# Fitting a helical minibinder to a HypC-family chaperone

A binding site made largely of aliphatic side chains offers few charges or hydrogen bonds to fix a partner in place. A binder must cover the nonpolar surface closely, without crowding it or burying polar groups that have no partner. This is the problem posed by the target, a HypC/HybG/HupF family hydrogenase formation chaperone from Clostridiaceae. Its site combines hydrophobic strands and loops with one face of a helix bordered by glutamates.

Target sequence: MCLAIPAKIINIDGDYAAVDIMGLESSVNIQLIEKVNVGDYILVHAGCGIQKIDINYFNYLQEVLKEAINSEDSYEG

Starting minibinder, 71 residues: SPPNLSDEQVLLILSMFRAFLEIIKKKGLSERERKAKIRKILRILEWLKENYPSVAEEIQEVYDEYEAELN

Predicted structure:
């Protein structure tokens, strides 16, 4: 299984999409995924969208990340 | 509410953090922005290691990968 991180599609331009990954906008190749739209959720590996995922799985992954992030959260450094 | 992560969920977080590091490395962030993001993740990894000793080796591996990118 490849390492992958969830992302939300912000904009699409040809073979590439602008996505939001943990608050960072990045450009990923979406040639491997059929019929994606702005607002869809995908998994990203090595700069490529590899699979479209539904909102429930996206939310699960985000909640897992949030548990770790919120547990560490203290003051601004 | 207190965190309730399984060891498998921690390993999933580590996998996602490895993927995120690849993105940070390719993105044209300023040195300041890049280091700030890395340091935030390092703090999270320290917390995870303190709280999930059964997967501490796996956590340390990802920590070392992130720390190497501070230079």
């Amino acid at each position: 299984m490849c390492l992958a991180i969830p992302a939300k599609i912000i904009n699409i331009d040809g073979d590439y999409a602008a996505v939001d990954i943990m608050g960072l906008e990045s450009s990923v190749n979406i040639q491997l995924i059929e019929k994606v739209n702005v607002g869809d959720y995908i998994l990203v590996h090595a700069g490529c969208g590899i699979q479209k995922i539904d909102i429930n799985y996206f939310n699960y992954l985000q909640e897992v990340l949030k548990e770790a992030i919120n547990s560490e959260d203290s003051y601004e450094g | 509410s207190p965190p309730n992560l399984s060891d498998e969920q921690v390993l999933l977080i580590l996998s996602m953090f490895r993927a995120f590091l690849e993105i940070i490395k390719k993105k044209g962030l300023s040195e300041r922005e890049r280091k700030a993001k890395i340091r935030k993740i390092l703090r999270i990894l320290e917390w995870l290691k303190e709280n999930y000793p059964s997967v501490a080796e796996e956590i340390q591996e990802v920590y070392d990968e992130y720390e190497a990118e501070l230079n």

The binder's first helix lays Leu12, Met16, Phe17, Ala19 and Phe20 across the nonpolar surface, while its second helix meets the target helix from Ala68 to Glu72. All complexes are modeled, and the outcomes drawn from them are predictions rather than measurements. Each variant is made from, and compared with, the working design, meaning the best design so far. Residues belong to the binder unless assigned to the target.

## Ile23Val/Ile44Ala

Ile23Val/Ile44Ala outperforms the starting sequence in silico and becomes the working design. In the first helix, Val23 still touches target Ile21. In the second, Ala44 keeps target Ala68 but gives up Ile69 and Glu72. Meanwhile Phe17 reaches target Ile69, and Trp47 and Leu48 reach target Ala68. Smaller side chains may let the helices settle closer, although neither replacement is tested alone.

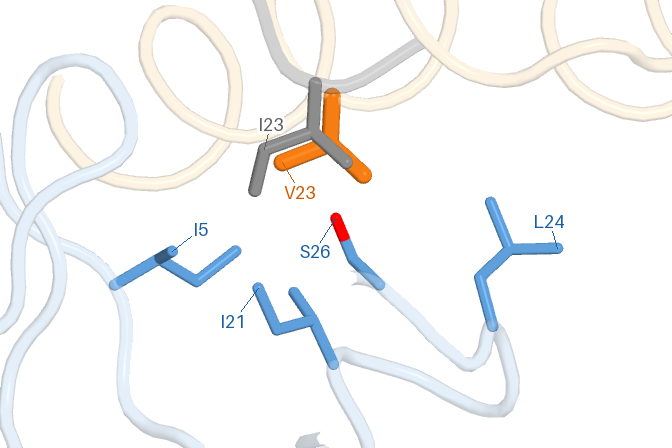
Ile23Val, with the old side chain in gray, the new one in orange, and target Ile5, Ile21, Leu24 and Ser26 in blue. In every panel, a dashed line is a polar contact in that particular model; the text goes by what most predictions agree on, which may be fewer bonds.

## Glu33Tyr/Arg43Gln

Computed binding goes down sharply with Glu33Tyr/Arg43Gln, and the pair is discarded. Both sit in the second helix, where Glu33 grazes target Leu24 and Arg43 lies against target Glu72. The variant cannot be placed reliably, so its contacts are unknown. Either losing a positive charge beside the glutamate or adding a bulky ring could be responsible.

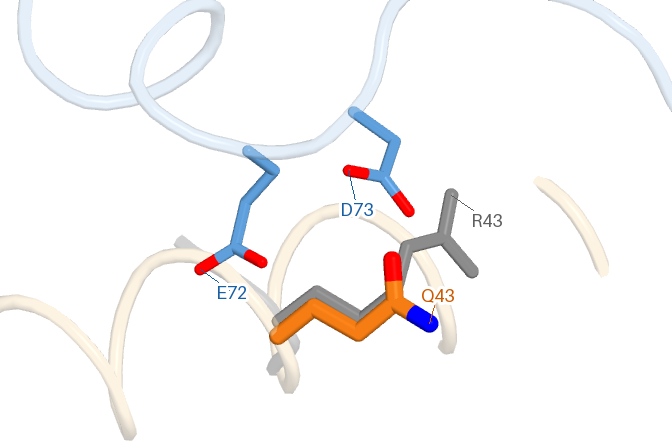
Arg43Gln beside target Glu72 and Asp73.

## Ser15Val/Phe20Trp

Ser15Val/Phe20Trp is predicted to be very harmful and is not kept. In the first helix, Ser15 skims the target's N-terminal segment, while Phe20 nestles among target Ile5, Ile21, Met22 and Leu24. No dependable complex emerges. The larger indole may overfill that hydrophobic cluster, though valine, which is less suited to helices, could contribute.

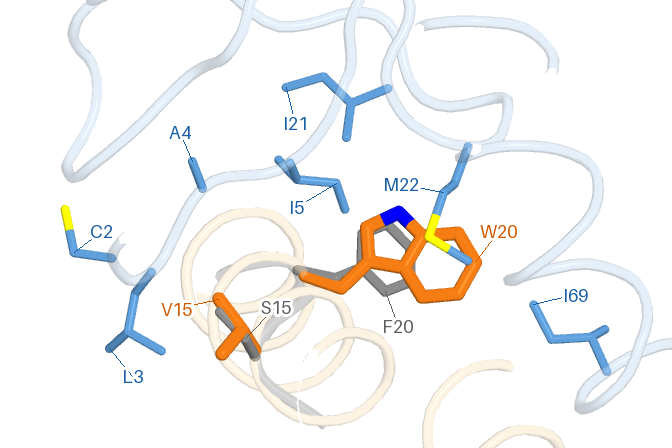
Ser15Val/Phe20Trp, superimposed on the earlier design's pose, near target Leu3, Ile5, Ile21 and Met22.

## Gln9Phe/Ile13Leu

The Gln9Phe/Ile13Leu variant underperforms severely in silico and is set aside. Gln9 hydrogen-bonds to target Tyr60 and touches Val64, while Ile13, a turn along the first helix, contacts target Val64 and Ala68. Phenylalanine cannot supply that hydrogen bond, and leucine branches differently from isoleucine. With the variant's placement uncertain, these possible costs cannot be separated.

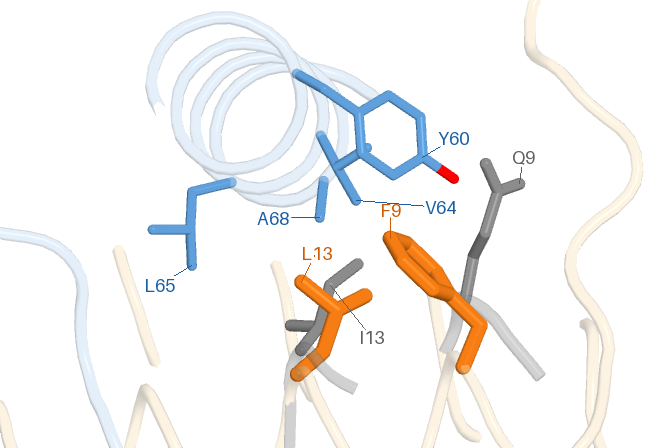
Gln9Phe/Ile13Leu facing target Tyr60, Val64, Leu65 and Ala68.

## Leu29Ile/Glu46Arg

With Leu29Ile/Glu46Arg, computed binding goes up, and both replacements are carried forward. Ile29, in the loop between the helices, rests on target Leu24 as leucine did. Position 46 in the second helix has no lasting target contact with either charge, and Lys27 loses its hydrogen bond to the backbone of target Glu25. The contacts do not explain the gain.

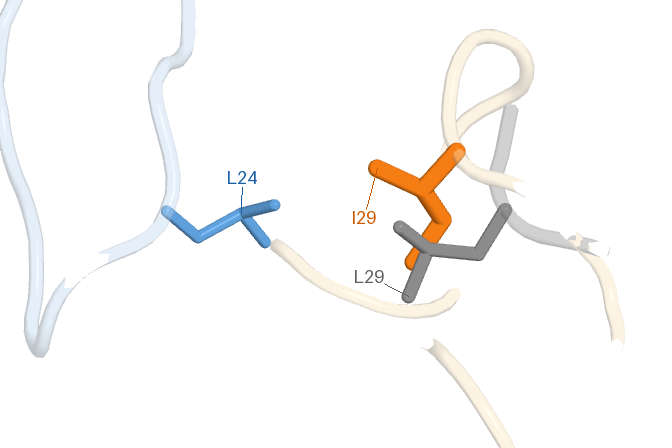
Leu29Ile next to target Leu24.

## Ser15Asp/Lys37Tyr

Ser15Asp/Lys37Tyr is predicted to be helpful and joins the working design. Position 15 trades a hydrogen bond to the backbone of target Leu3 for packing against that residue. In the second helix, Tyr37 retains lysine's contact with target Leu24 and adds a hydrogen bond to the backbone of target Met22. A ring tipped with a hydroxyl plausibly suits a loop exposing both hydrocarbon and backbone, but Asp15 may share the credit.

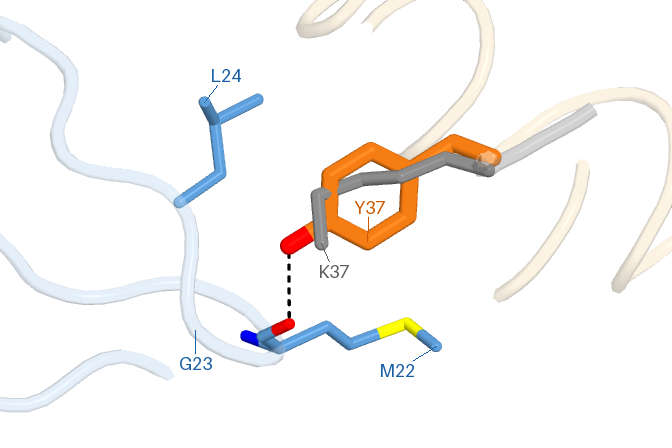
Lys37Tyr alongside target Met22, Gly23 and Leu24.

## Asn4Leu/Tyr37Asp

Asn4Leu/Tyr37Asp sends computed binding far down and is rejected. Leucine cannot reproduce the side-chain hydrogen bond from Asn4, in the N-terminal loop, to target Glu67. Aspartate is probably too short and polar to cover target Leu24 and reach the Met22 backbone as Tyr37 does. The model yields no trustworthy arrangement in which to check either idea.

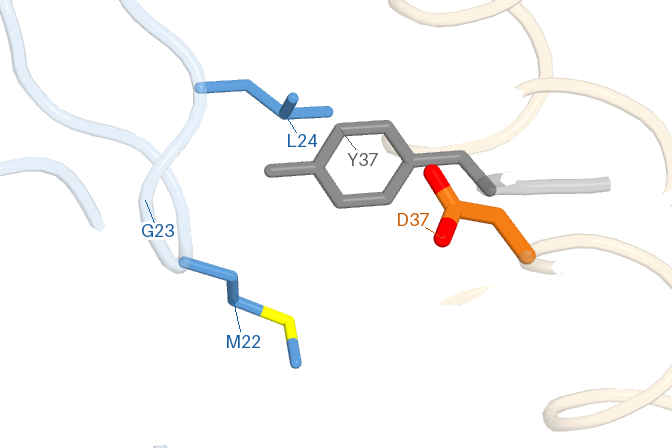
Tyr37Asp with target Met22, Gly23 and Leu24.

## Ile13Ala/Lys26Ala

Ile13Ala/Lys26Ala is predicted to be harmless, but brings no gain and is not adopted. Ala13 only brushes target Val64 and Ala68, and loop residue 26 loses its hydrogen bond to the backbone of target Ser27. Leu48 leaves target Ala68, but Leu5 and Phe17 now meet it, and Met16 reaches target Val64. This repacking may offset the losses.

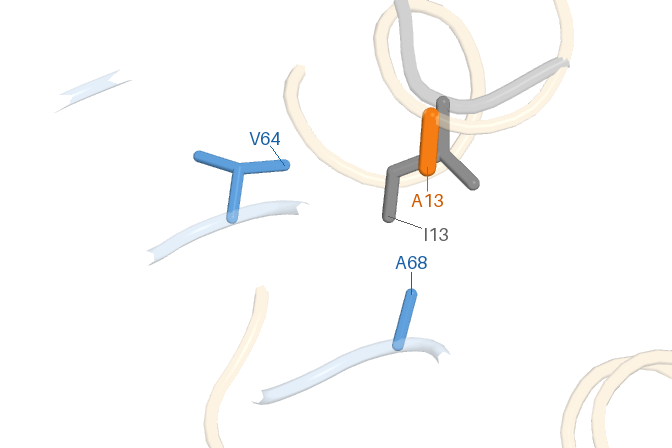
Ile13Ala opposite target Val64 and Ala68.

## Ile13Ala/Glu50Lys

Computed binding holds about level with Ile13Ala/Glu50Lys, so the working design stands. Ala13 again draws back from target Val64 and Ala68, which Leu5 now contacts, and the Asn4 backbone gains a hydrogen bond to target Glu67. Position 50 in the second helix makes no persistent contact before or after. Neighbors appear able to compensate for a small residue at position 13.

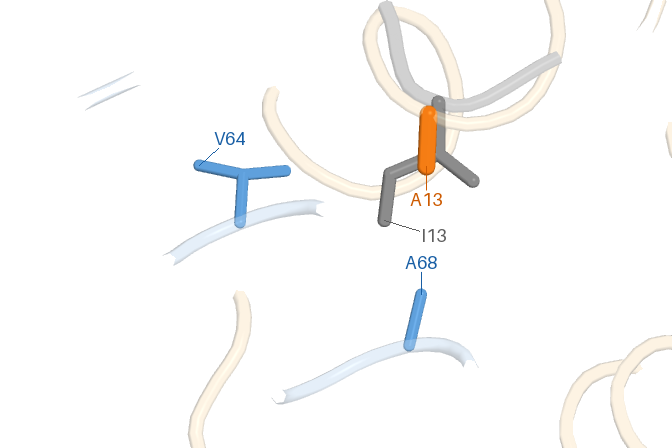
Ile13Ala and target residues Val64 and Ala68.

## Asp15Ser/Ala19Ile

Asp15Ser/Ala19Ile underperforms in silico and is dropped. Ser15 still touches target Leu3, but Ile19 exchanges that residue for target His45 while keeping Ala4 and Ile5. Arg18 also loses target Leu3, and Ala44 loses target Ile69. Extra bulk at position 19 may lift the first helix, although removing Asp15 could matter too.

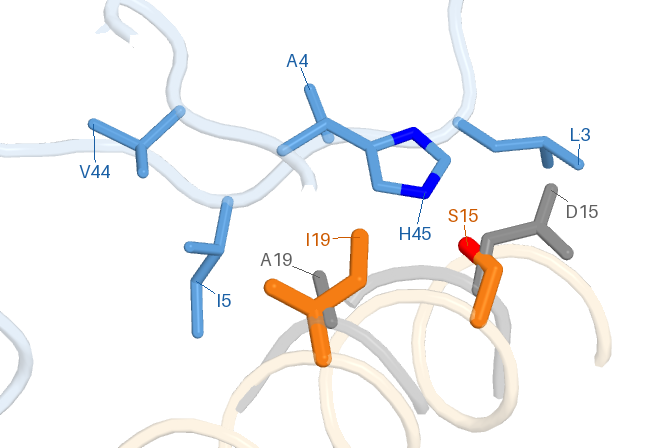
Asp15Ser/Ala19Ile near target Leu3, Ala4, Ile5, Val44 and His45.

## Asp15Ile/Arg43Asn

Asp15Ile/Arg43Asn roughly matches the working design in silico and does not replace it. Isoleucine lies against target Leu3 as aspartate did. Asn43 gives up arginine's packing and salt bridge with target Glu72 and touches target Tyr75 instead. Unless opposing effects cancel, neither charge is essential.

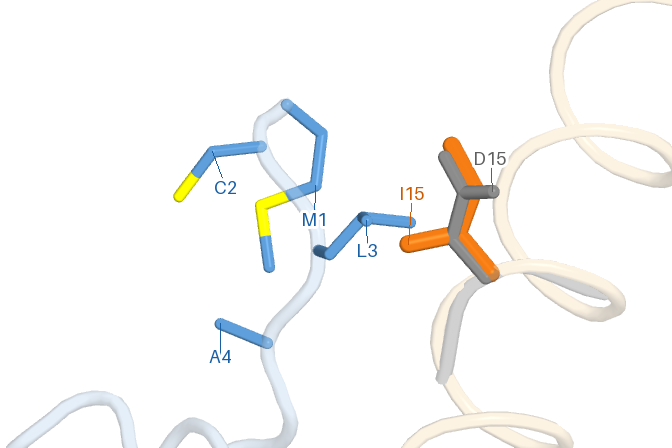
Asp15Ile beside target Met1, Cys2, Leu3 and Ala4.

## Met16Glu/Tyr37Trp

The Met16Glu/Tyr37Trp pair is predicted to be severely harmful and is discarded. Met16 sits among target Ile5, Pro6, Leu61 and Leu65, where a carboxylate would probably shed water without finding a partner. Tryptophan also lacks the hydroxyl that Tyr37 offers the backbone of target Met22. Both explanations are inferences, since the variant finds no well-defined position.

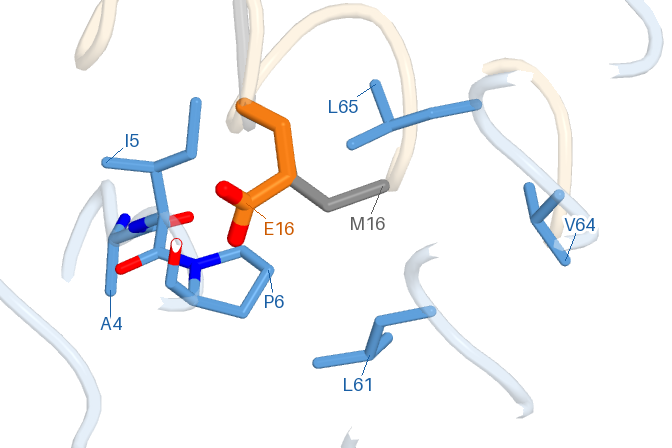
Met16Glu, overlaid on the earlier design's pose, among target Ile5, Pro6, Leu61 and Leu65.

## Asp15Ser/Ala44Ile

Computed binding goes down with Asp15Ser/Ala44Ile, so neither reversion is kept. Ser15 shifts from target Leu3 to Met1 and hydrogen-bonds to the target's Cys2 backbone. Ile44 regains target Glu72, and Leu5 reaches target Ala68, but Phe17 and Lys40 lose target Ile69, and Tyr37 loses its hydrogen bond. This fits a large residue 44 propping the surfaces apart, with Ser15 a possible contributor.

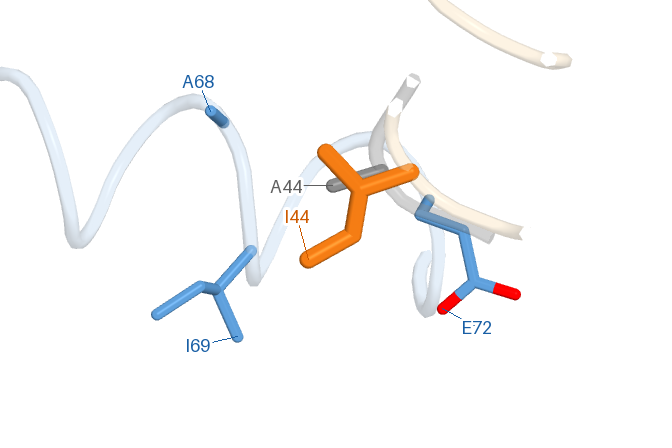
Ala44Ile facing target Ala68, Ile69 and Glu72.

## Leu12Met/Phe20Ser

Leu12Met/Phe20Ser underperforms by a wide margin in silico and is not retained. Serine is too small and polar to replace the ring amid target Ile5, Ile21, Met22 and Leu24, while methionine puts a more flexible chain where Leu12 meets target Leu61. An emptied hydrophobic cluster is a plausible cause, but no reliable complex is available to show it.

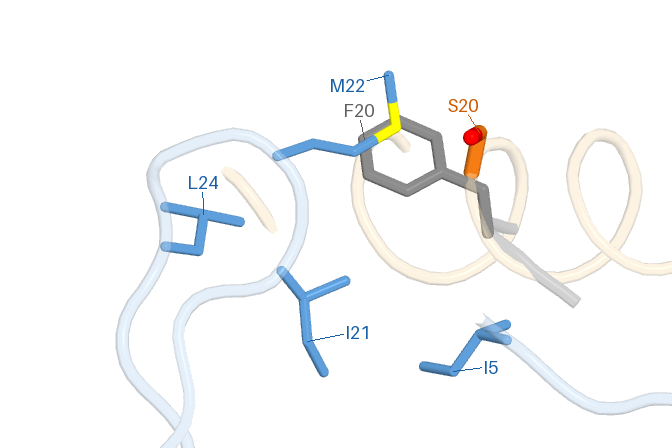
Phe20Ser amid target Ile5, Ile21, Met22 and Leu24.

## Leu12Phe/Ile41Val

With Leu12Phe/Ile41Val, computed binding falls steeply, leaving the working design unchanged. Leu12 rests on target Leu61, whereas Ile41 in the second helix scarcely reaches target Met22. The variant's binding geometry is unresolved. A rigid ring may crowd the target helix, or the shorter valine may loosen the binder's own packing.

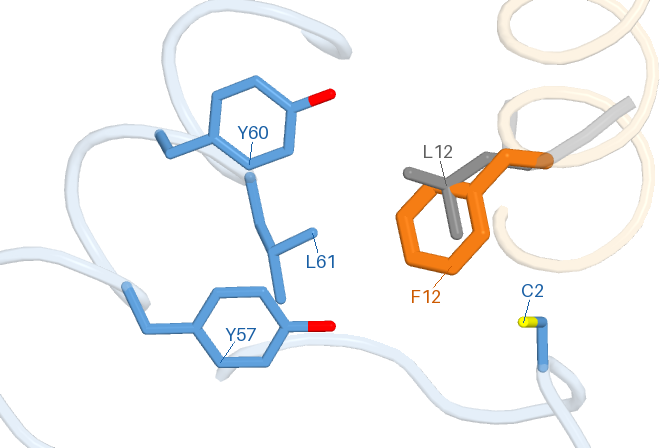
Leu12Phe near target Cys2, Tyr57, Tyr60 and Leu61.

## Asp15Ile/Tyr37Leu

Asp15Ile/Tyr37Leu is predicted to be harmful and is set aside. Ile15 keeps target Leu3 and Leu37 keeps target Leu24, but the hydrogen bond to target Met22 disappears, and Ala44 parts from target Ile69. Because Asp15Ile is tolerated alongside Arg43Asn, suspicion falls on position 37, where nonpolar contact alone seems a poor substitute for tyrosine.

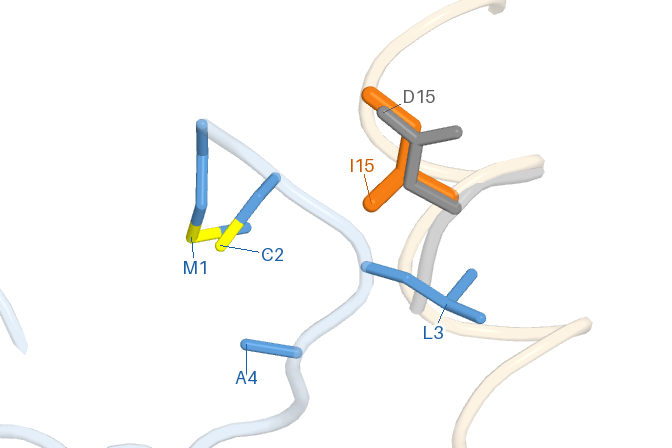
Asp15Ile with target Met1, Cys2, Leu3 and Ala4.

## Met16Arg/Tyr37His

Met16Arg/Tyr37His greatly underperforms in silico and is rejected. No credible placement is found. Arginine, like glutamate before it, would bring charge into the nonpolar patch around target Ile5 and Leu61, which suggests that neither sign suits it. However, both variants also replace Tyr37, and histidine may fall short of the target's Met22 backbone.

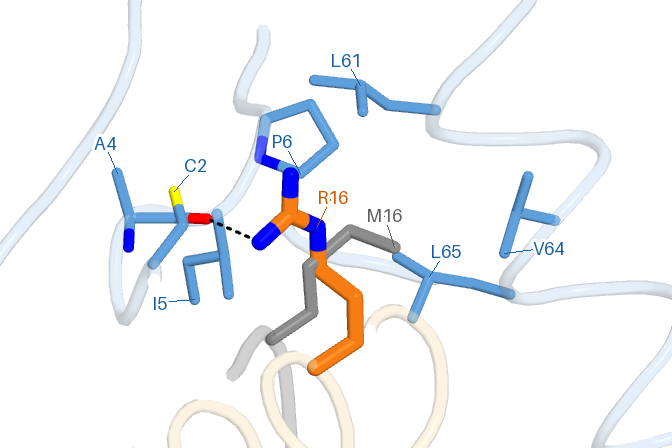
Met16Arg among target Ile5, Pro6, Leu61, Val64 and Leu65.

## Asn4Pro/Arg43Lys

Asn4Pro/Arg43Lys leaves computed binding essentially unchanged and is not carried forward. Pro4 leans on target Glu67 in place of asparagine's hydrogen bond, and Lys43 touches target Glu72 without arginine's salt bridge. These polar links appear dispensable, perhaps because water competes for them at the rim.

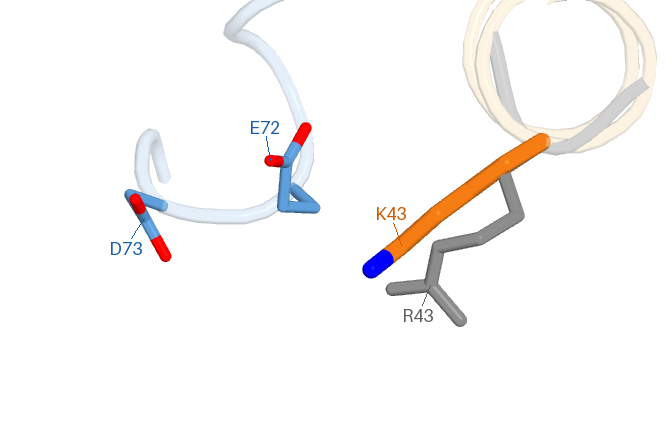
Arg43Lys next to target Glu72 and Asp73.

## Ile13Lys/Leu48Ile

Ile13Lys/Leu48Ile is predicted to be strongly harmful and is dropped. Ile13 and the second helix's Leu48 both contact target Ala68, with Ile13 also covering target Val64. Since alanine is tolerated at position 13, burying lysine's charge is a likelier problem than losing isoleucine. Altered branching at position 48 may also count, and the modeled complex is too uncertain to decide.

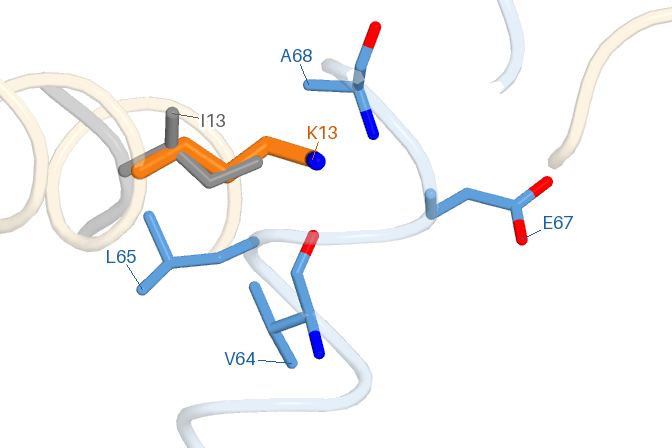
Ile13Lys, placed on the earlier design's pose, by target Val64, Leu65, Glu67 and Ala68.

## Ile23Val/Leu29Ile/Ser15Asp/Lys37Tyr/Ile44Ala/Glu46Arg

The best design overall combines Ile23Val/Ile44Ala, Leu29Ile/Glu46Arg and Ser15Asp/Lys37Tyr. It far outperforms the starting minibinder in silico, and its interface is predicted with confidence.

Final sequence: SPPNLSDEQVLLILDMFRAFLEVIKKKGISERERKAYIRKILRALRWLKENYPSVAEEIQEVYDEYEAELN

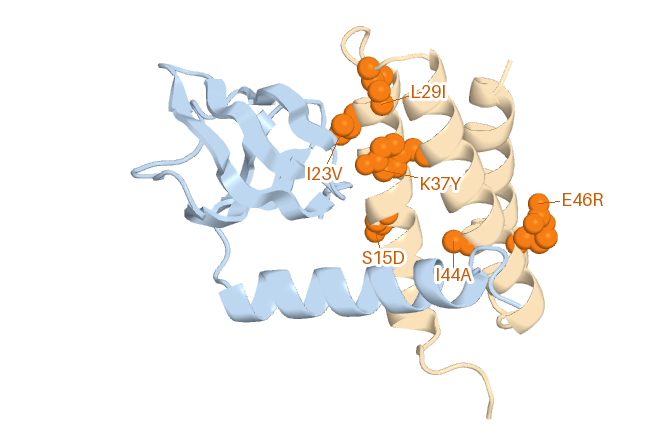
The whole final complex, with the target in pale blue, the binder in pale orange and side chains that differ from the start as orange spheres.

## What the target asks of a binder

The predictions favor a hydrophobic center on the first helix: Leu12 against target Leu61, Met16 spanning target Ile5, Pro6, Leu61 and Leu65, and Phe20 amid target Ile5, Ile21, Met22 and Leu24. Every variant that alters one of these fares far worse, although paired replacements make each individual assignment an inference. Phe17 and Trp47 extend the packing but are never varied.

Around this center, the models prefer alanine at positions 19 and 44, where the surfaces seem to approach closely, and accept isoleucine or alanine at position 13. They favor tyrosine at position 37, covering target Leu24 while hydrogen-bonding to the Met22 backbone, and more tentatively Gln9, bonded to target Tyr60. The rim is more permissive: position 4 accepts proline, position 15 aspartate or isoleucine, and position 43 lysine or asparagine.

The changes to avoid, on these predictions, are charge at positions 13 and 16, a different size or shape at 12 and 20, added bulk at 19 and 44, and loss of Tyr37. Computed binding here appears to depend more on how well neighboring side chains settle together than on how much of the target any one of them touches.